Biochemist: The target is the crossover junction endodeoxyribonuclease RuvC from Deinococcus radiodurans.

Target sequence: MRVLGIDPGLANLGLGLVEGDVRRAKHLYHVCLTTESAWLMPRRLQYLHEELTRLLTEYRPDAVAIEDQILRRQADVAFKVGQAFGVVQLACAQAGVPIHAYGPMQVKKSLVGTGRADKEQVIYMVKASLGIRELFNNHAADALALALTHLAHAPMQERSERLAAAGRAARTGDAPLRR

Starting minibinder: SPNPENGIFHMTMYQFLRRRYEEEGIDPDEMASAEGVEELKRRFRELVKEKGFDPDDYDFDAFLEFVRNL

Modelled complex:
């Protein structure tokens, strides 16, 4: 499975790409896309969308993992993150790539084994689990952490979706149309 | 299959311990054996402490179950 983690932000959009499963996760790529406050808002959003579309086309991930921060209560932060998140959703929909959301505690528990982890502990465990020595950008690190979290959760989510689909098909098949 | 809640953490800790066993000439495939479990617990707790975490916040039996199901 190939997973693109995205840490959405208007000025800094973190991207982290991993491949494999929980037993063998491989680092493929990471970057932080940046925009400047001097740019008009339509240009900032266009840039993020163009770069995301390019990366989704080039790498063709099976899934995108994001942080579930929809309940953030700081209005100015929520607005800027919401615009970047809108671009992410649009690009993923156009590419046909499903999006999965994870809470901060899920990410910390997945990587560090406790929801009380600090940022340095999460970064350390991202580097350790992927075998990378240098990871200086916090947004890219958060994106890689999200991607790793999805690698751990995806087998359970896929099983649950298959069981739900099988239940729907069985219910529909109980009354077949015959002539 | 491993518990997805902390599967990356458990796998990462296992890989650290496995490497240390190999470096010491100890068969890492025996770490979760009945004879190896007490030494594994000691090393797991030491490793957790080395990484800046409190060993008492972690469930060794959950880690042991993870290793035995690999």
């Amino acid at each position: 499975m190939r997973v693109l983690g995205i840490d959405p932000g208007l000025a800094n959009l973190g991207l982290g790409l991993v491949e494999g499963d929980v037993r063998r996760a491989k680092h493929l790529y990471h970057v932080c896309l940046t925009t400047e406050s001097a740019w008009l808002m339509p240009r900032r959003l266009q840039y993020l969308h163009e770069e995301l579309t390019r990366l989704l086309t080039e790498y063709r991930p099976d899934a995108v993992a994001i942080e579930d921060q929809i309940l953030r209560r700081q209005a100015d932060v929520a607005f800027k993150v919401g615009q970047a998140f809108g671009v992410v959703q649009l690009a993923c929909a156009q590419a046909g790539v499903p999006i999965h959301a994870y809470g901060p505690m899920q990410v910390k528990k997945s990587l560090v084994g406790t929801g009380r982890a600090d940022k340095e502990q999460v970064i350390y465990m991202v580097k350790a689990s992927l075998g990378i020595r240098e990871l200086f950008n916090n947004h890219a690190a958060d994106a890689l952490a999200l991607a790793l979290t999805h690698l751990a959760h995806a087998p359970m989510q896929e099983r649950s979706e298959r069981l739900a689909a099988a239940g729907r098909a069985a219910r529909t098949g109980d009354a077949p149309l015959r002539r | 299959s491993p518990n997805p809640e902390n599967g990356i953490f458990h796998m990462t800790m296992y890989q650290f311990l496995r490497r240390r066993y190999e470096e010491e000439g100890i068969d890492p495939d025996e770490m979760a054996s009945a004879e190896g479990v007490e030494e594994l617990k000691r090393r797991f707790r030491e490793l957790v402490k080395e990484k800046g975490f409190d060993p008492d916040d972690y469930d060794f039996d959950a880690f042991l179950e993870f290793v035995r199901n690999l």

Structural biologist: Every structure and binding outcome here is a computed prediction, not a measurement.

Biochemist: The first trial makes P4A and I8P. The binder's loop residue Pro4 rests on target His153, and Ile8, in helix 1, meets target Val22, Leu111, Leu148 and Ala152. What happens?

Structural biologist: The predicted effect is slightly negative, so the starting design remains the current lead. Ala4 only grazes the target, and Pro8 loses both leucines. Proline probably reaches too little of this hydrophobic patch, though either change could contribute.

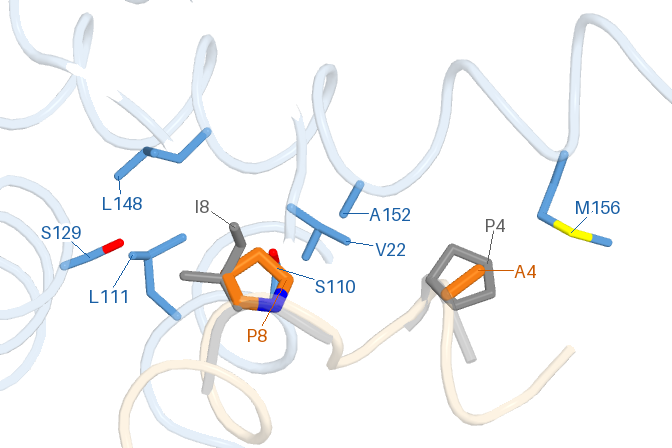
I8P and P4A near target Leu111, Leu148 and Ala152, with old side chains gray, new ones orange and target residues blue. Only one of the repeated predictions is pictured each time, with dashes for its possible hydrogen bonds; only those that persist from model to model count as bonds in the text.

Biochemist: What about K51Y with D57Y? Lys51, in binder helix 2, lies against target Tyr124 and hydrogen-bonds to it, while loop residue Asp57 forms a salt bridge with target Arg116.

Structural biologist: They have a slightly negative predicted effect and are dropped. Each tyrosine keeps the same partner, but the hydrogen bond and salt bridge disappear, as does binder Glu5's bridge to target Lys109. Aromatic packing may not repay those losses.

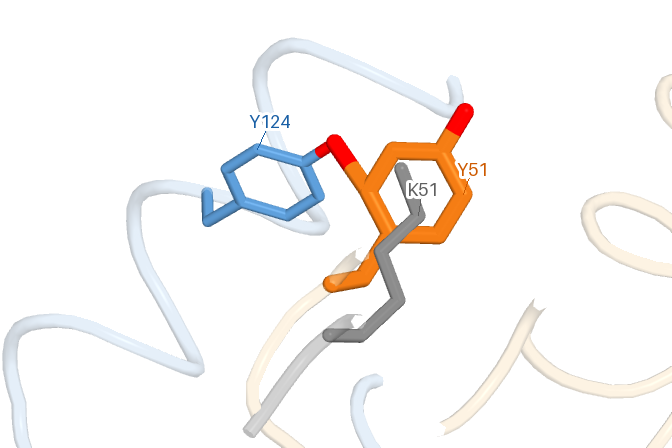
K51Y beside target Tyr124.

Biochemist: And Q15R with K51I? Gln15, in binder helix 1, brushes target Arg23, and Lys51 has its bond to target Tyr124.

Structural biologist: The predicted effect is large and positive, making this the current lead. Arg15 hydrogen-bonds to Arg23's backbone, Ile51 lies against Tyr124, and binder Ile8 gains a backbone hydrogen bond with target Ser110. A branched hydrocarbon plausibly suits the tyrosine ring, but this trial cannot divide the credit.

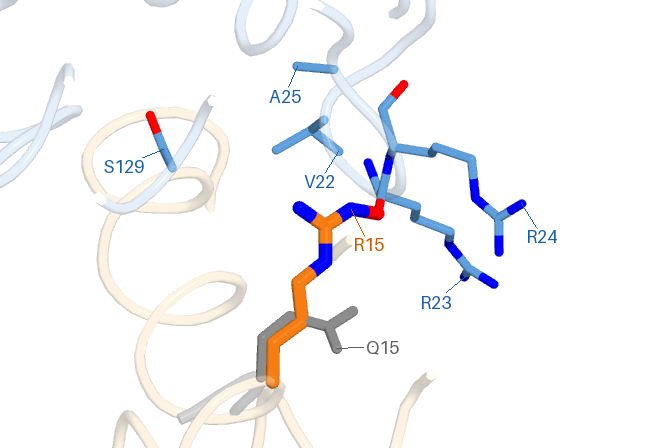
Q15R near target Val22, Arg23 and Ser129.

Biochemist: Next come P4A and I8V, where the binder touches target His153 and the patch around Leu111.

Structural biologist: The prediction is essentially neutral, and the current lead stays. Ala4 still meets His153. Val8 keeps target Leu111, Leu148 and the Ser110 bond while losing Val22 and Ala152, suggesting that a smaller branched residue covers the essential part.

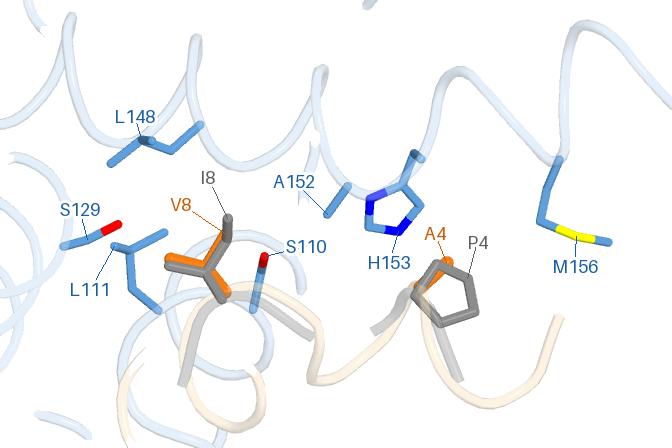
I8V and P4A with target Leu111, Leu148 and His153.

Biochemist: How does F9W fare? Phe9, in binder helix 1, contacts target Leu111, Val112, Gly113 and Met125, and bonds backbone to backbone with Ser110.

Structural biologist: Little changes in the predicted outcome, so Phe9 stays. Tryptophan retains all those partners except Leu111. The site seems to accept a larger aromatic ring without rewarding it.

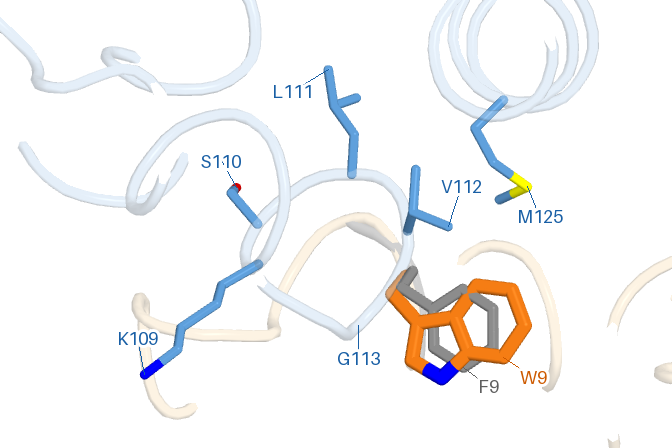
F9W among target Leu111, Val112, Gly113 and Met125.

Biochemist: Along the same helix, T12Q replaces a threonine that sits against target Met125 and Ala128.

Structural biologist: Its predicted effect is negative, and it is not kept. Gln12 touches both residues, but binder Met13 loses Met125 and binder Phe16 loses Ala128. The longer polar side chain may hold the helix off this largely nonpolar surface.

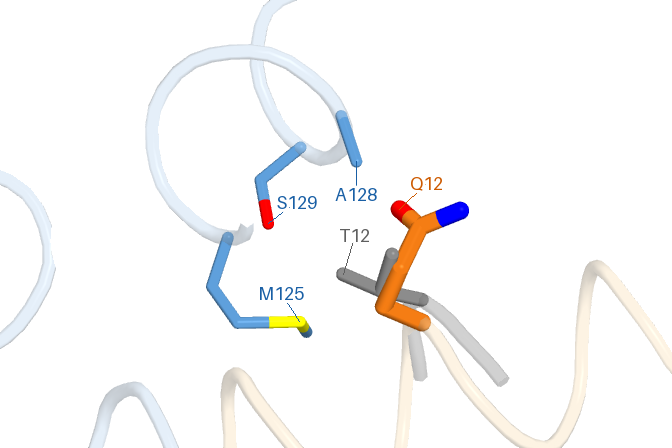
T12Q facing target Met125, Ala128 and Ser129.

Biochemist: What about E5A and L70D? Binder loop residue Glu5 shares a backbone hydrogen bond with target Ser110, and the terminal Leu70 just reaches target Arg23.

Structural biologist: The prediction is negative, leaving the current lead in place. Ala5 preserves the backbone bond and Asp70 forms a salt bridge with Arg23, but binder Ile8 loses its Ser110 bond and its contact with target Ala152. A new charge pair at the edge may not offset a looser center.

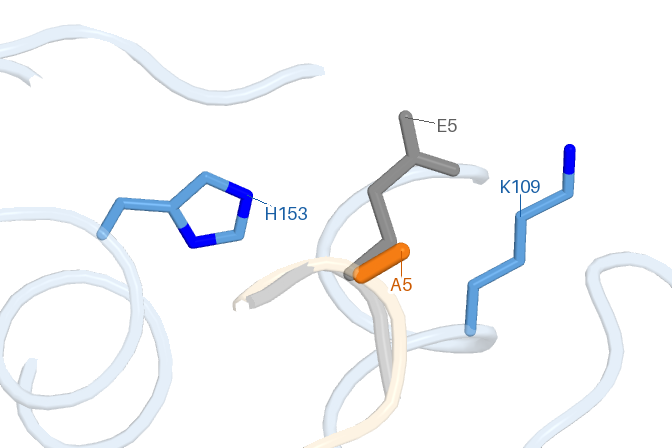
E5A near target Lys109 and His153.

Biochemist: Another trial pairs N6H with R15Q. Binder loop residue Asn6 skims target Lys109, Ser110 and Gly113, while Arg15 bonds to the backbone of target Arg23.

Structural biologist: Together they are predicted to be about neutral, and neither is carried forward. His6 settles against Lys109 and Gly113, while binder Ile8 and Phe16 each lose some packing. Gln15 keeps the backbone bond, which apparently needs no positive charge.

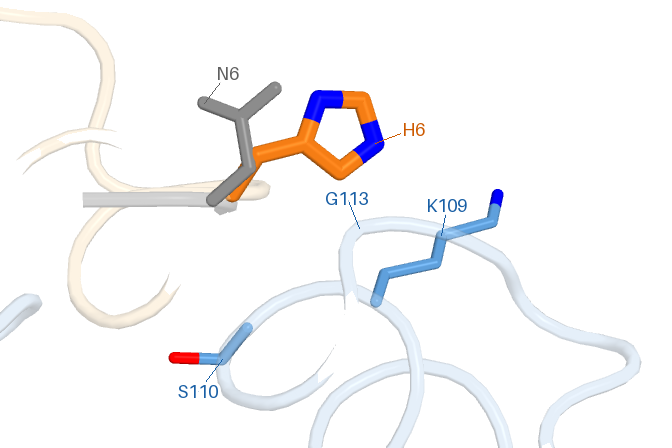
N6H beside target Lys109, Ser110 and Gly113.

Biochemist: And G7N with F9N, both in helix 1? Gly7 lightly touches target Val22 and Ser110, and Phe9 covers the surface around target Val112 and Met125.

Structural biologist: A large negative effect is predicted, so both are dropped. The binder can no longer be placed reliably. Exchanging a ring for a small polar amide probably removes a hydrophobic anchor, although Asn7 may also contribute.

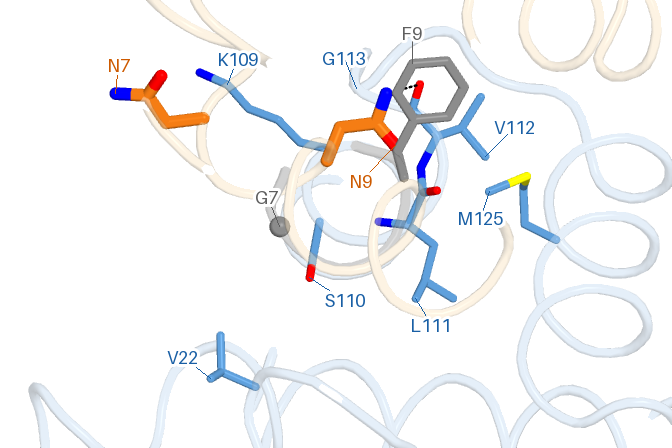
F9N and G7N with target Val22, Ser110, Val112 and Met125.

Biochemist: What does N6Y do alone, given Asn6's faint contact with target Lys109, Ser110 and Gly113?

Structural biologist: The predicted effect is positive, and this becomes the current lead. Tyr6 lies against Lys109 and Gly113, though binder Ile8 loses target Val22 and Arg15 loses its bond to target Arg23. A broad ring may cover the lysine's hydrocarbon stem and the glycine backbone well. Histidine reaches the same partners without a gain, but it is smaller and comes with a second change.

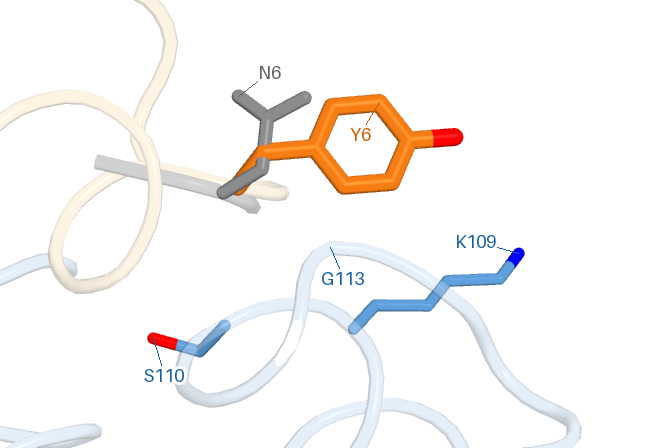
N6Y alongside target Lys109, Ser110 and Gly113.

Biochemist: Now take P4A with A34P. Binder Pro4 here contacts target Ala152 and His153, while Ala34, in helix 2, has no lasting target contact.

Structural biologist: The pair is slightly negative in the prediction and is set aside. Ala4 keeps only His153, and Pro34 stays off the interface. Proline could strain the helix by removing a backbone hydrogen bond donor, but its effect is not isolated.

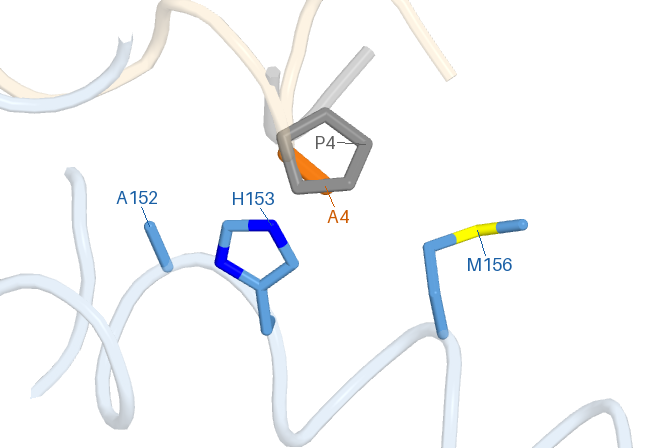
P4A near target Ala152, His153 and Met156.

Biochemist: What about R15T? In the current lead, Arg15 hydrogen-bonds to the backbone of target Ser129.

Structural biologist: No appreciable effect is predicted, so Arg15 stays. Thr15 makes no persistent target contact, which suggests that the arginine's bond adds little in this design.

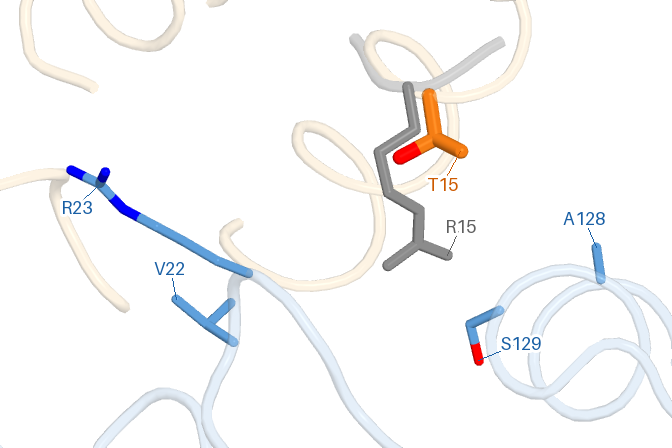
R15T with target Arg23, Ala128 and Ser129.

Biochemist: How about F9N with F53H? Binder Phe9 and loop residue Phe53 both touch target Val112 and Met125, and Phe53 also meets target Gln121.

Structural biologist: The predicted effect is strongly negative, and the current lead stands. No dependable binding arrangement emerges. Both trials containing Asn9 end this way, consistent with a need for hydrophobic bulk there, though neither tests it alone.

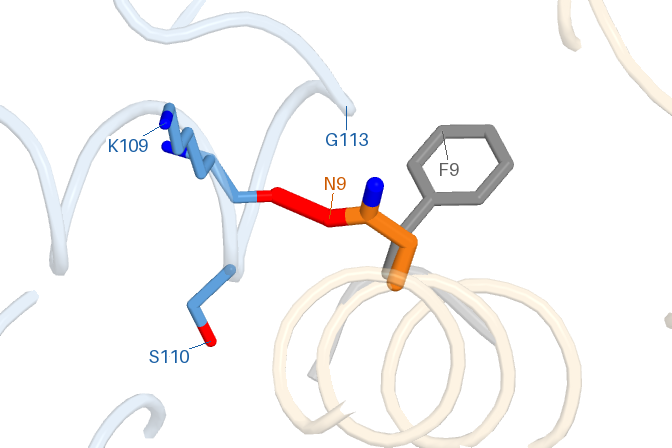
F9N near target Lys109, Ser110 and Gly113, with the old binder overlaid on the new pose.

Biochemist: Then there are T12V and Y58Q. Binder Thr12 meets target Met125 and Ala128. Loop residue Tyr58 touches target Gly113 and hydrogen-bonds to the backbone of Val112.

Structural biologist: A slightly positive predicted effect makes this the current lead. Val12 keeps its partners and adds target Ser129, while Gln58 preserves both of the tyrosine's interactions. Valine has threonine's shape with a methyl replacing the hydroxyl, which may suit this close, nonpolar contact. Either change could supply the gain.

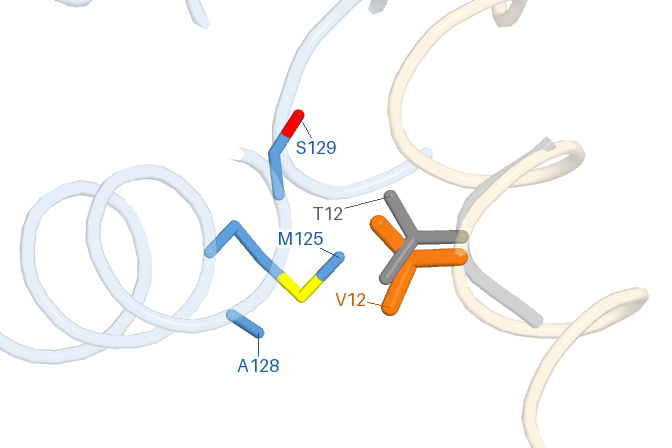
T12V facing target Met125, Ala128 and Ser129.

Biochemist: What follows from I8W and M11L in helix 1? Ile8 sits against target Leu111, Leu148 and Ala152, and Met11 against target Arg23.

Structural biologist: The prediction is strongly negative, so neither is kept. Leu11 retains Arg23. Trp8 keeps both leucines, reaches target Arg23, Arg24, Ala25 and Leu151, and bonds to Leu148's backbone, while binder Phe9 loses target Met125. The bulky ring may shift the helix, but the contacts hardly explain so large a drop.

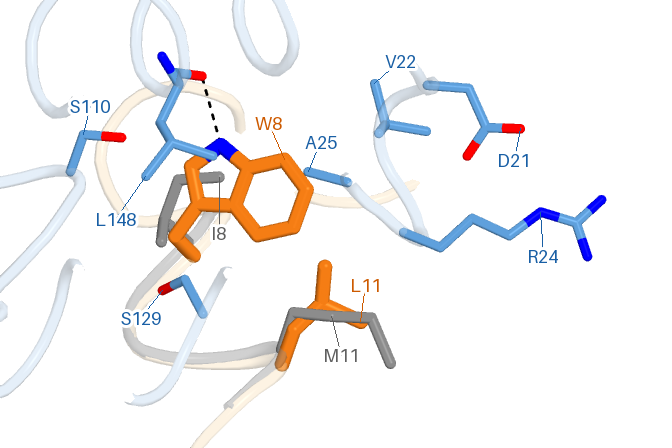
I8W and M11L among target Val22, Arg24, Ala25 and Leu148.

Biochemist: And R15Y with Q58N? Binder Arg15 now bonds to the backbone of target Arg23, and Gln58 to that of target Val112.

Structural biologist: Their predicted effect is large and negative, and they are discarded. The binder's placement is too uncertain for contacts to explain why. Asparagine may be too short to reach Val112, or tyrosine may fit poorly at position 15.

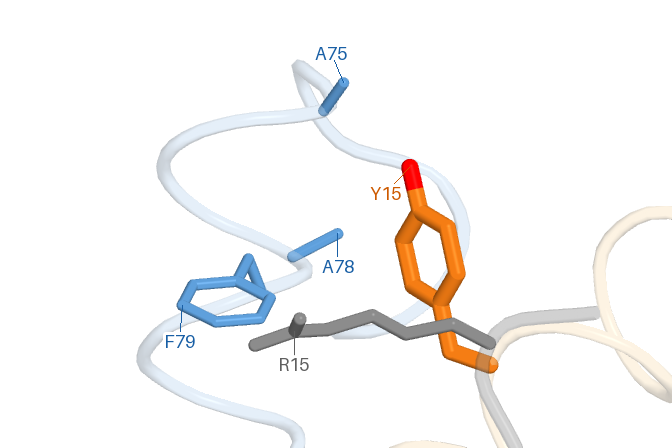
R15Y with target Ala75, Ala78 and Phe79, the old binder overlaid on the new pose.

Biochemist: Which design is best overall?

Structural biologist: The one carrying N6Y, T12V, Q15R, K51I and Y58Q. Relative to the start, the predicted effect is large and positive, and the interface is modelled with confidence.

Final sequence: SPNPEYGIFHMVMYRFLRRRYEEEGIDPDEMASAEGVEELKRRFRELVKEIGFDPDDQDFDAFLEFVRNL

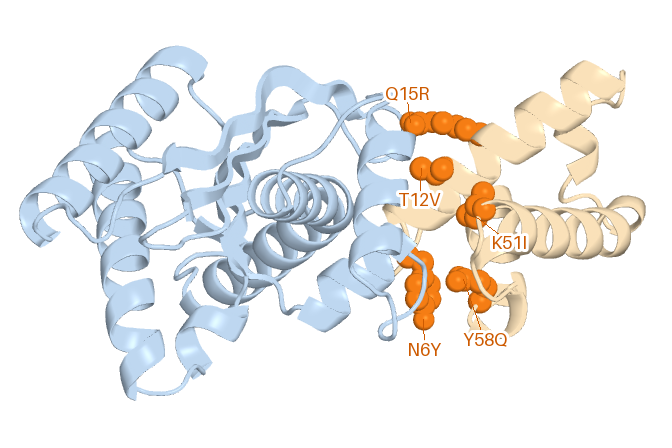
The whole final complex, with the target pale blue, the binder pale orange and side chains that differ from the start as orange spheres.

Biochemist: So what does this target want from a binder?

Structural biologist: The predictions favor a hydrophobic center: a branched aliphatic residue at binder position 8 against target Leu111 and Leu148, aromatic rings at 9 and 53 around target Val112 and Met125, and a compact residue at 12. The backbones of binder residues 5, 8 and 9 fasten this region to target Ser110.

Around it, they favor tyrosine at 6 over target Lys109 and Gly113, the only gain traced to a single change. The best design also places Ile51 against target Tyr124, bonds Gln58 to the backbone of target Val112, and pairs Glu5 and Asp57 with target Lys109 and Arg116. Position 15 accepts arginine, glutamine or threonine.

They disfavor glutamine at 12 and, judging from paired changes, proline or tryptophan at 8, polar replacements for the central phenylalanines, removal of the acids at 5 and 57, and Tyr15 together with Asn58. Preserving the fit of the center appears to matter more than adding contacts.